# Tuning an antibody against a copper amine oxidase-like N-terminal domain

The target is a copper amine oxidase-like N-terminal domain-containing protein from a bioreactor metagenome, possibly just one domain of it.

Target: MLKRKIIITIGATTMTAGTDTVTLDAPAYINADSYTMLPVRAIAESFGATVTWDAASKTVTVLSGQRIISMTIGSKTMYINGTPVAMNTAAAITSDRTFLPVRDLANALGISAINWTEASGTVTLN

Starting antibody Fv: VH: QVQLQQSGAELARPGASVKLSCKASGYTFTKYWMSWVKQRTGQGLEWIGENFAKTGQAYHNEKFRGKATLTADKSSSTAYVQLSSLTSEDSAVYFCARNNKKVVFAYWGQGTLVTVSA VL: DVLMTQTPLSLPVSLGDQASISCRSSQSLLNFNGNNYLEWYLQKPGQSPKLLIYKASNRASGVPDRFSGSGSGTDFTLKISRVEAEDLGVYYCFQYFQTSLTFGGGTKLEIK

Computed backbone of the complex, before any changes:
């Protein structure tokens, strides 16, 4: 997996991935349960992961190094190499894009460093 | 026993709007996604989009964004597509189709013919 | 969008012939789980499309074994080992590996 610093601000239409600026089709947001929701494909691909979709089952699959992660829209359970991992809020579609809570997406991708800057509403993943 | 009953043929003038319905029975309406598919006479199939009645979540074909609006009424188990600003390019048969976990179009409605004529 | 190209556009046959229809996608439809997210549909005149094959090679319930799907990645084939009158119509391939879903242009199977 690529080692990169991701900087993404709530409501912004771009994010920083290392030295790159990445346009977001849908911005990060805070859901009704107060969880920070991040766009799965944009974040995963910025770390060099491959993302696939099954439109029949509404399931996103992410390949990141040795990890195969799957998540189904509306489920609070994701799977990492077949092992269930409980999430506090469900995978969701917003603006035609799949979103996960920041902690769960970081766990899925093996990202251990998460920083929240309250003043600007900014998430940093490293 | 899954049945998708579509509304009858529509004759409309250019510039008007039409709202087509697809009434579902034989399953729990809110547990599945409904797609809409367009077919012009003698032409192929085009996917319009899909939505999930329980949550209002949707995926759209960008070609139809602004043309087709997908809605659902949970109380009547009915999916709708509204076609706006009609032109002759909108004359077609419109199908609704329901997914299952393996197949995007597992069950089909019978289709609704829309004819746009001056 | 994933472009789906079918060939031929029209396939005239005699009853009892073998028929072969090609579908090519502009992007791979192969998932990590080994499945290809491609379906085949048959539409008879005046009818709704009906599913024949899902995940490139699995026959849907009730579909005769003279229908077979094969291929992987970007190149897929539907074969009919012995064409019957009930098989005449337009065949469509369809990809469901992206959130924007696309059909092939269709192949009309018709009598010579």
């Amino acid at each position: 997996m690529l080692k990169r610093k991701i900087i993404i601000t709530i409501g912004a239409t771009t994010m920083t991935a290392g030295t790159d600026t990445v346009t977001l089709d849908a911005p990060a947001y805070i859901n009704a349960d107060s969880y920070t929701m991040l766009p799965v494909r944009a974040i995963a691909e910025s770390f060099g992961a491959t993302v696939t979709w099954d439109a029949a089952s509404k399931t996103v699959t992410v390949l990141s190094g040795q990890r195969i992660i799957s998540m189904t829209i509306g489920s609070k359970t994701m799977y990492i190499n077949g092992t269930p991992v409980a999430m506090n809020t469900a995978a969701a579609i917003t603006s035609d894009r799949t979103f996960l809570p920041v902690r769960d997406l970081a766990n899925a991708l093996g990202i251990s460093a998460i920083n929240w800057t309250e003043a600007s509403g900014t998430v940093t993943l490293n | 026993q899954v049945q998708l009953q579509q509304s009858g043929a529509e004759l409309a003038r250019p510039g008007a709007s039409v709202k087509l319905s697809c009434k579902a029975s034989g399953y729990t309406f809110t547990k599945y996604w409904m797609s809409w598919v367009k077919q012009r006479t003698g032409q192929g199939l085009e996917w319009i989009g899909e939505n999930f009645a329980k949550t209002g979540q949707a995926y759209h074909n960008e070609k139809f964004r602004g043309k087709a609006t997908l809605t659902a009424d949970k109380s009547s188990s009915t999916a709708y597509v509204q076609l706006s600003s009609l032109t002759s390019e909108d004359s077609a048969v419109y199908f609704c189709a329901r997914n299952n976990k393996k197949v995007v179009f597992a069950y089909w409605g019978q289709g609704t013919l829309v004819t746009v004529s001056a | 969008d994933v472009l789906m190209t079918q060939t031929p556009l029209s396939l005239p046959v005699s009853l009892g012939d073998q028929a072969s229809i090609s579908c090519r996608s502009s992007q791979s439809l192969l998932n990590f789980n080994g499945n290809n997210y491609l379906e085949w549909y048959l539409q008879k005149p005046g009818q709704s499309p009906k599913l024949l094959i899902y995940k490139a090679s699995n026959r849907a319930s009730g579909v005769p074994d003279r229908f077979s799907g094969s291929g992987s990645g970007t190149d897929f084939t539907l074969k009919i080992s012995r064409v019957e009158a009930e098989d005449l119509g337009v065949y469509y391939c369809f990809q469901y590996f992206q959130t924007s879903l696309t059909f092939g242009g269709g192949t009309k199977l018709e009598i010579k």

The site centers on the target's Thr50–Asp54 strand, the Ala55–Ser57 loop and Lys58, with a further patch around Ile93 and Asp96. Numbering is sequential along each chain. All structures and outcomes here are computed, not measured. Each step modifies the parent sequence, the best design so far, and is compared with it.

## Step 1

Heavy Val104→Leu enlarges a side chain resting on target Ala55 and Ala56, while light Tyr37→Trp replaces a hydrogen-bond partner of target Asp54. The pair is predicted to be very harmful. No reliable pose emerges, perhaps because the larger groups crowd the site.

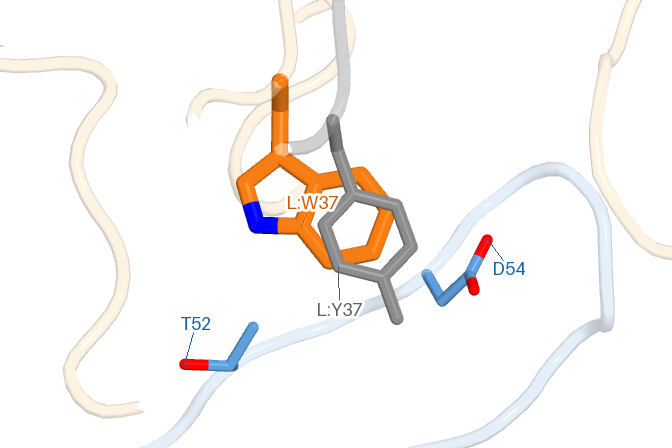
Light Tyr37→Trp near target Thr52 and Asp54, with the old side chain gray, the new one orange and the target blue. These views use one predicted model apiece and draw its polar contacts as dashes; the description keeps to bonds found in a majority of the models.

## Step 2

Heavy Tyr59→Arg alters a contact with target Trp53, Ile93 and Asp96. Light Phe32→Asp removes a ring covering target Thr50, Thr52, Thr61 and Leu63, and light Tyr96→Arg changes a neighbor of target Ala55 and Ala56. Computed binding goes down sharply. The pose becomes uncertain; charges may be poor replacements for aromatic packing.

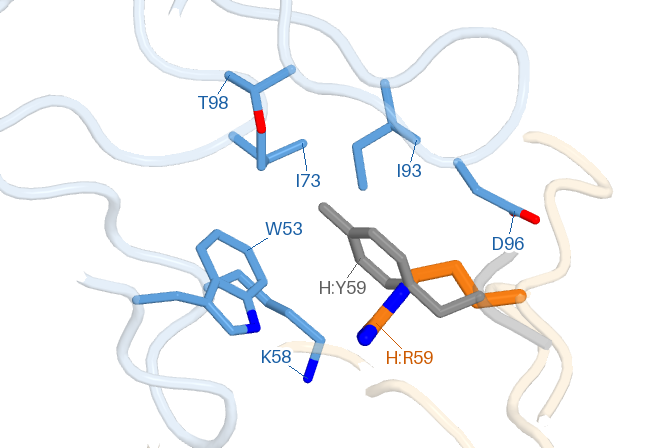
Heavy Tyr59→Arg, overlaid on the parent pose, near target Trp53, Ile93 and Asp96.

## Step 3

Heavy Trp33, lying against target Lys58 and Ile93, becomes Glu, and heavy Ala58, grazing target Ile93 and Asp96, becomes Phe. This is computed to be highly unfavorable, with no dependable pose. Glutamate could pair with lysine but probably cannot replace tryptophan's broad surface.

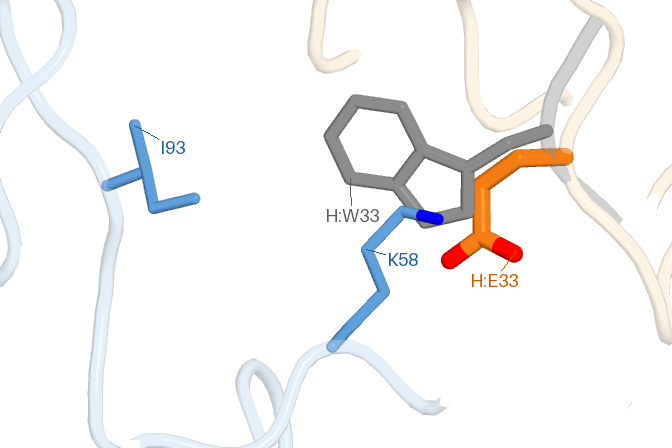
Heavy Trp33→Glu beside target Lys58 and Ile93.

## Step 4

Heavy Asn99→Leu removes a hydrogen bond to the backbone of target Ala56. Heavy Lys102→Ser and light Tyr96→Ser shrink other neighbors of that alanine. Computed binding drops steeply and the pose is unresolved, possibly from losing polar and nonpolar contacts together.

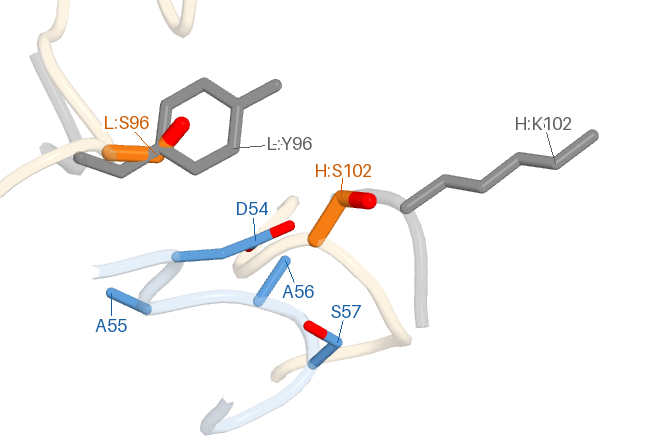
Light Tyr96→Ser and heavy Lys102→Ser, overlaid on the parent pose, near target Asp54–Ser57.

## Step 5

Heavy Asn99→Lys changes the same hydrogen-bonding residue, alongside light Gln98→Leu at the fringe of target Trp53 and Ala55. The substitutions are predicted to be strongly harmful. No clear pose forms; lysine may be too long for asparagine's job.

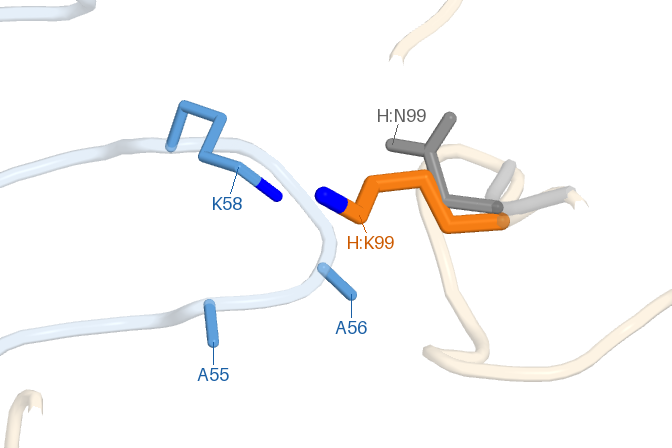
Heavy Asn99→Lys, overlaid on the parent pose, near target Ala55, Ala56 and Lys58.

## Step 6

Heavy Val104→Ile and light Tyr96→Asn change residues touching target Ala55 and Ala56, while light Tyr37→Phe deletes a hydroxyl at the contact with target Asp54. The combination is computed to be very unfavorable. The pose is unreliable, and the lost hydrogen bond is one possible cause.

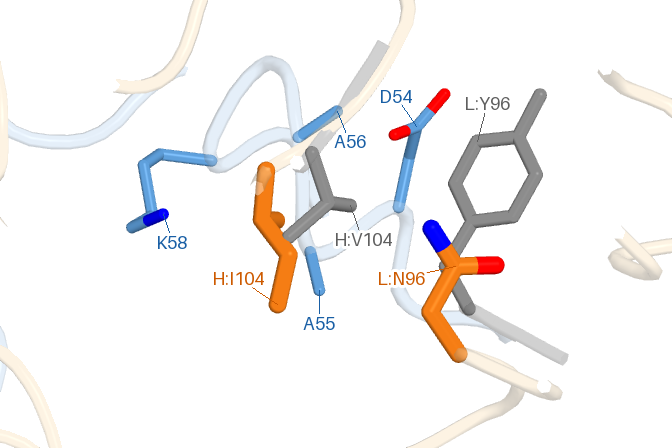
Heavy Val104→Ile and light Tyr96→Asn around target Asp54, Ala55 and Ala56.

## Step 7

Heavy Asn99→Asp changes the partner of target Ala56, and light Phe32→His makes the ring over target Thr52 and Leu63 more polar. Computed binding goes far down, leaving no convincing pose. Aspartate lacks asparagine's hydrogen-bond donor, and histidine may suit that patch less well.

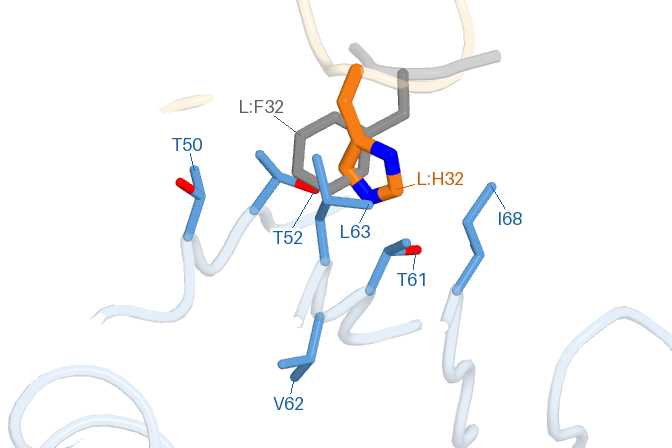
Light Phe32→His, overlaid on the parent pose, near target Thr50, Thr52, Thr61 and Leu63.

## Step 8

Heavy Lys102→Glu reverses a charge at the edge of target Ala56. Heavy Val104→Met changes the contact with both loop alanines, and light Thr99→Leu replaces a residue against target Trp53. Together they are predicted to be helpful, giving a new parent sequence.

Heavy Glu102 stays peripheral, heavy Met104 rests on target Ala55, and light Leu99 brushes target Arg41, Trp53 and Arg97. Unbranched methionine may adapt better than leucine or isoleucine, but the contacts do not explain the gain.

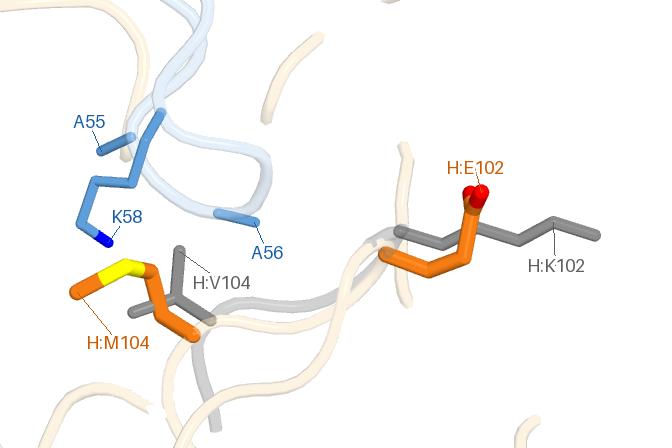
Heavy Val104→Met and Lys102→Glu near target Ala55, Ala56 and Lys58.

## Step 9

Heavy Met104→Ile and light Tyr96→Ala alter contacts with the target's alanine loop, and light Phe97→Leu replaces a ring against target Thr52. The set is computed to be strongly unfavorable. No pose is trustworthy; alanine may leave too little surface against the loop.

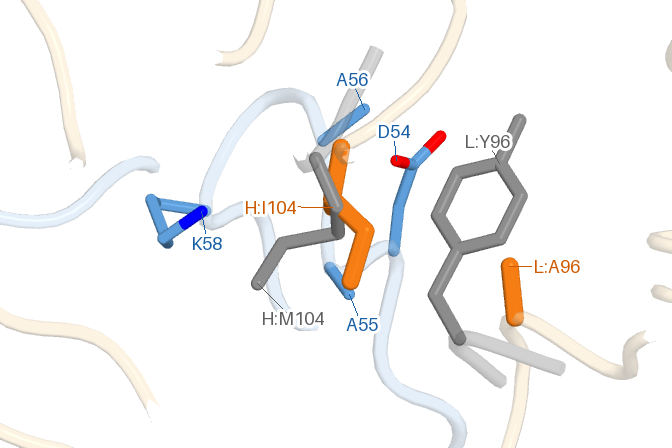
Heavy Met104→Ile and light Tyr96→Ala around target Ala55 and Ala56.

## Step 10

Heavy Tyr59→Asn removes a ring against target Trp53 and Asp96, heavy Val103→Ser changes a marginal neighbor of target Ala56, and light Tyr37→Phe again gives up the bond to target Asp54. Computed binding falls sharply. With the pose undefined, either tyrosine's loss is a plausible cause.

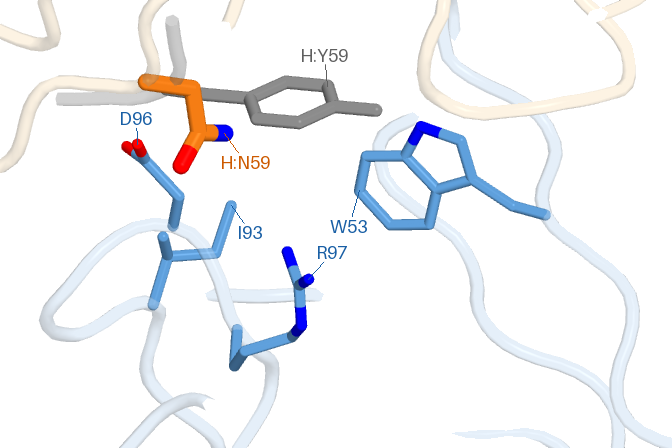
Heavy Tyr59→Asn, overlaid on the parent pose, near target Trp53 and Asp96.

## Step 11

Heavy Asn99→Phe, light Tyr96→His and light Leu101→Met all change residues contacting target Ala55 or Ala56. They are predicted to be very harmful, and no firm pose appears. Phenylalanine's inability to hydrogen-bond to the target's backbone may contribute.

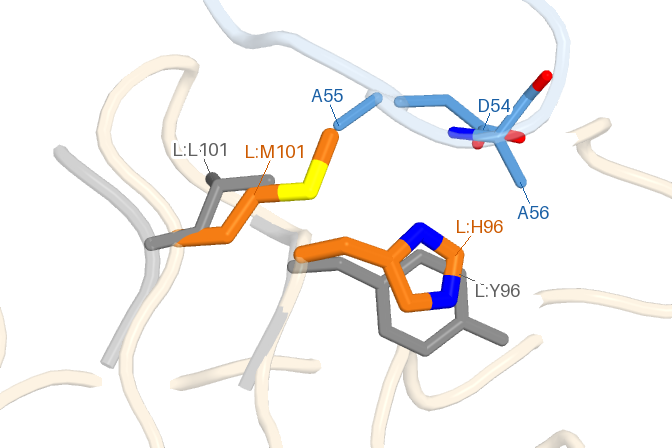
Light Tyr96→His and Leu101→Met, overlaid on the parent pose, near target Asp54, Ala55 and Ala56.

## Step 12

Three light-chain rings are replaced: Tyr37→Asn at target Asp54, Tyr96→Met at target Ala55 and Ala56, and Phe97→Asn at target Thr52. Computed binding goes up, and this becomes the parent sequence.

Light Asn37, the backbone of light Asn97 and the unchanged light Asn31 now hydrogen-bond to the backbone of target Trp53. Light Met96 keeps the backbone bond to target Ala55 and nestles against both alanines. Light Phe32 reaches target Val51, and heavy Lys101 gains a backbone bond to target Ser57. Slimmer side chains may let the antibody approach the strand more closely.

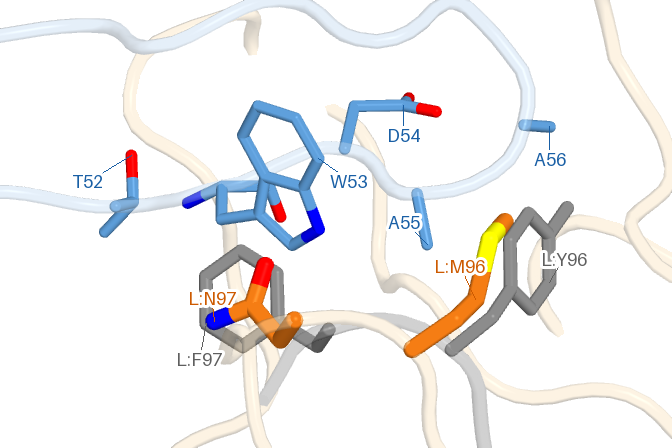
Light Tyr96→Met and Phe97→Asn along target Thr52–Ala56.

## Step 13

Light Asn33→Asp sits just by target Asp54, while light Asn37→Gly and Asn97→Gly change partners of the target Trp53 backbone. The result is computed to be highly unfavorable, without a settled pose. Like charges may repel, and glycines may loosen the loops.

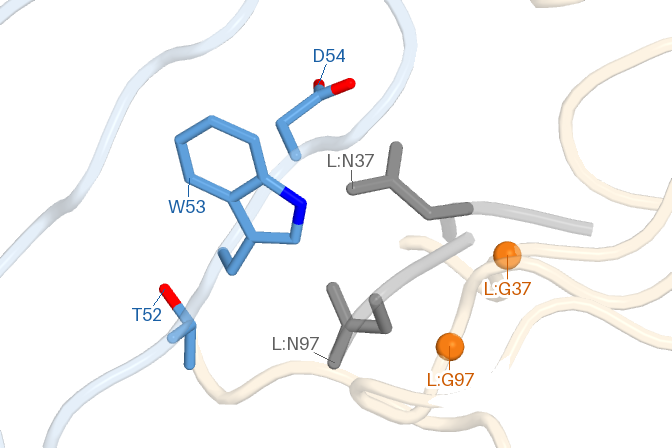
Light Asn37→Gly and Asn97→Gly beside target Thr52, Trp53 and Asp54.

## Step 14

Light Asn33→Asp, by target Asp54, is now combined with heavy Asn100→Tyr at the margin of target Ala56 and light Asn97→Thr at target Trp53. Computed binding goes down steeply. The pose is again doubtful, consistent with acid repelling acid, though that substitution is never tested alone.

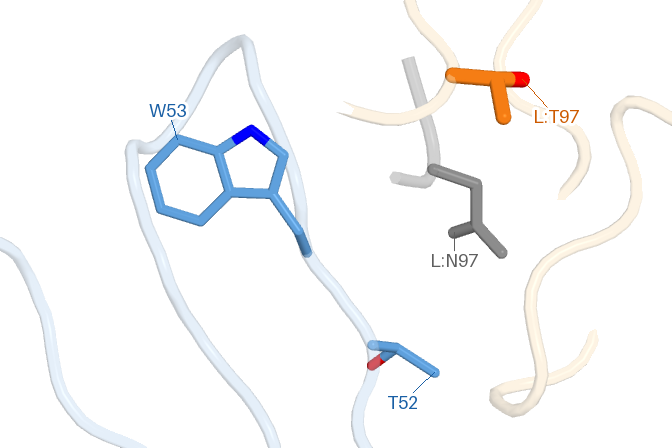
Light Asn97→Thr near target Thr52 and Trp53.

## Step 15

Heavy Phe52→Asp changes a residue with no lasting target contact, and light Leu30→Phe one that only skims target Thr52. The pair is predicted to be very helpful and is carried forward as the parent sequence.

Neither position gains contacts. Elsewhere, light Asn33 hydrogen-bonds to target Asp54, and heavy Arg65 presses against target Asp96 while nearing the like-charged Arg97. Heavy Lys101 loses its bond to target Ser57. The effect may be indirect, through loop shape.

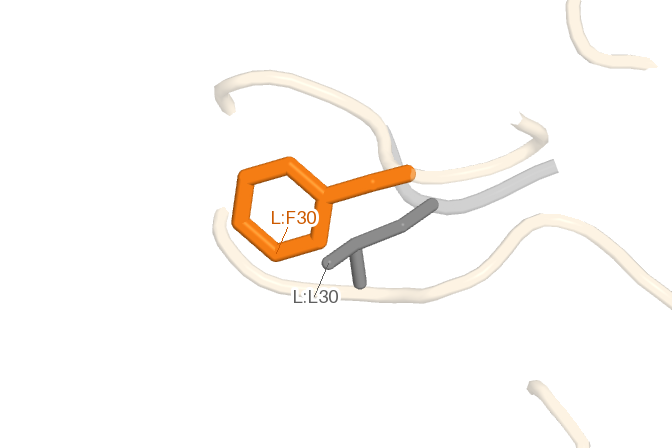
Light Leu30→Phe, with no target residue close enough to be drawn.

## Step 16

Heavy Trp33→Phe shrinks the ring against target Lys58, and light Met96→Tyr restores the original residue beside target Ala55 and Ala56. This is computed to be very unfavorable, so the parent sequence stays.

Heavy Phe33 still meets target Lys58. Light Tyr96 keeps its backbone bond and leans on target Asp54 and Ala56, and light Asn37 gains a bond to Asp54. However, heavy Gln57 loses hold of target Ala92 and Ile93, and heavy Tyr59 loses its hydrogen bond to target Trp53, suggesting that the heavy chain shifts.

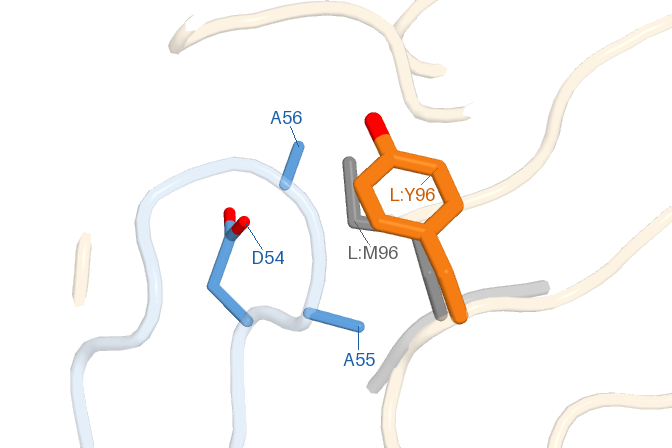
Light Met96→Tyr beside target Asp54, Ala55 and Ala56.

## What this target wants

The best design comes from step 15, with predicted binding far above the start and a confidently modelled interface. It carries heavy Phe52→Asp, Lys102→Glu and Val104→Met, plus light Leu30→Phe, Tyr37→Asn, Tyr96→Met, Phe97→Asn and Thr99→Leu.

Final design: VH: QVQLQQSGAELARPGASVKLSCKASGYTFTKYWMSWVKQRTGQGLEWIGENDAKTGQAYHNEKFRGKATLTADKSSSTAYVQLSSLTSEDSAVYFCARNNKEVMFAYWGQGTLVTVSA VL: DVLMTQTPLSLPVSLGDQASISCRSSQSLFNFNGNNNLEWYLQKPGQSPKLLIYKASNRASGVPDRFSGSGSGTDFTLKISRVEAEDLGVYYCFQMNQLSLTFGGGTKLEIK

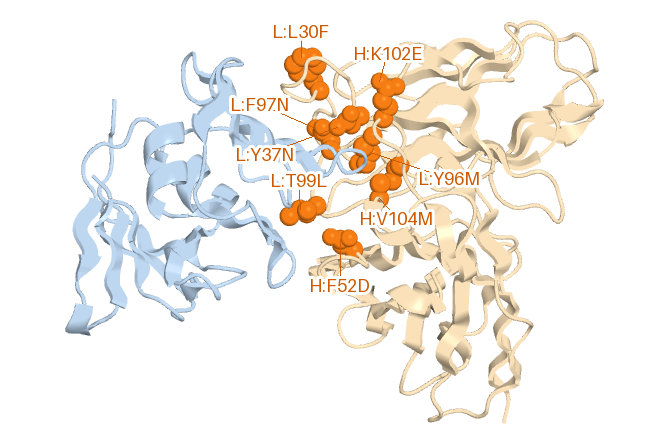
The final complex, with the target pale blue, the antibody pale orange and the substituted side chains as orange spheres.

Substitutions always came in groups, so individual preferences are inferences. Along target Thr52–Asp54, the predictions favor small, neutral hydrogen-bonding residues: light Asn31, Asn33, Asn37 and Asn97. Around target Ala55 and Ala56, they favor flexible nonpolar side chains at light Met96 and heavy Met104, with heavy Asn99 bonding to the backbone.

They also favor keeping light Phe32 over the target's Thr50–Leu63 patch, heavy Tyr59 against target Trp53, and heavy Trp33 against target Lys58. Salt bridges join heavy Glu50 to target Lys58 and heavy Arg65 to target Asp96, while heavy Gln57 holds the backbone of target Ile93.

The predictions argue against replacing those aromatic anchors or heavy Asn99, placing an acid beside target Asp54, using leucine or isoleucine at heavy 104, or putting glycine at light 37 and 97.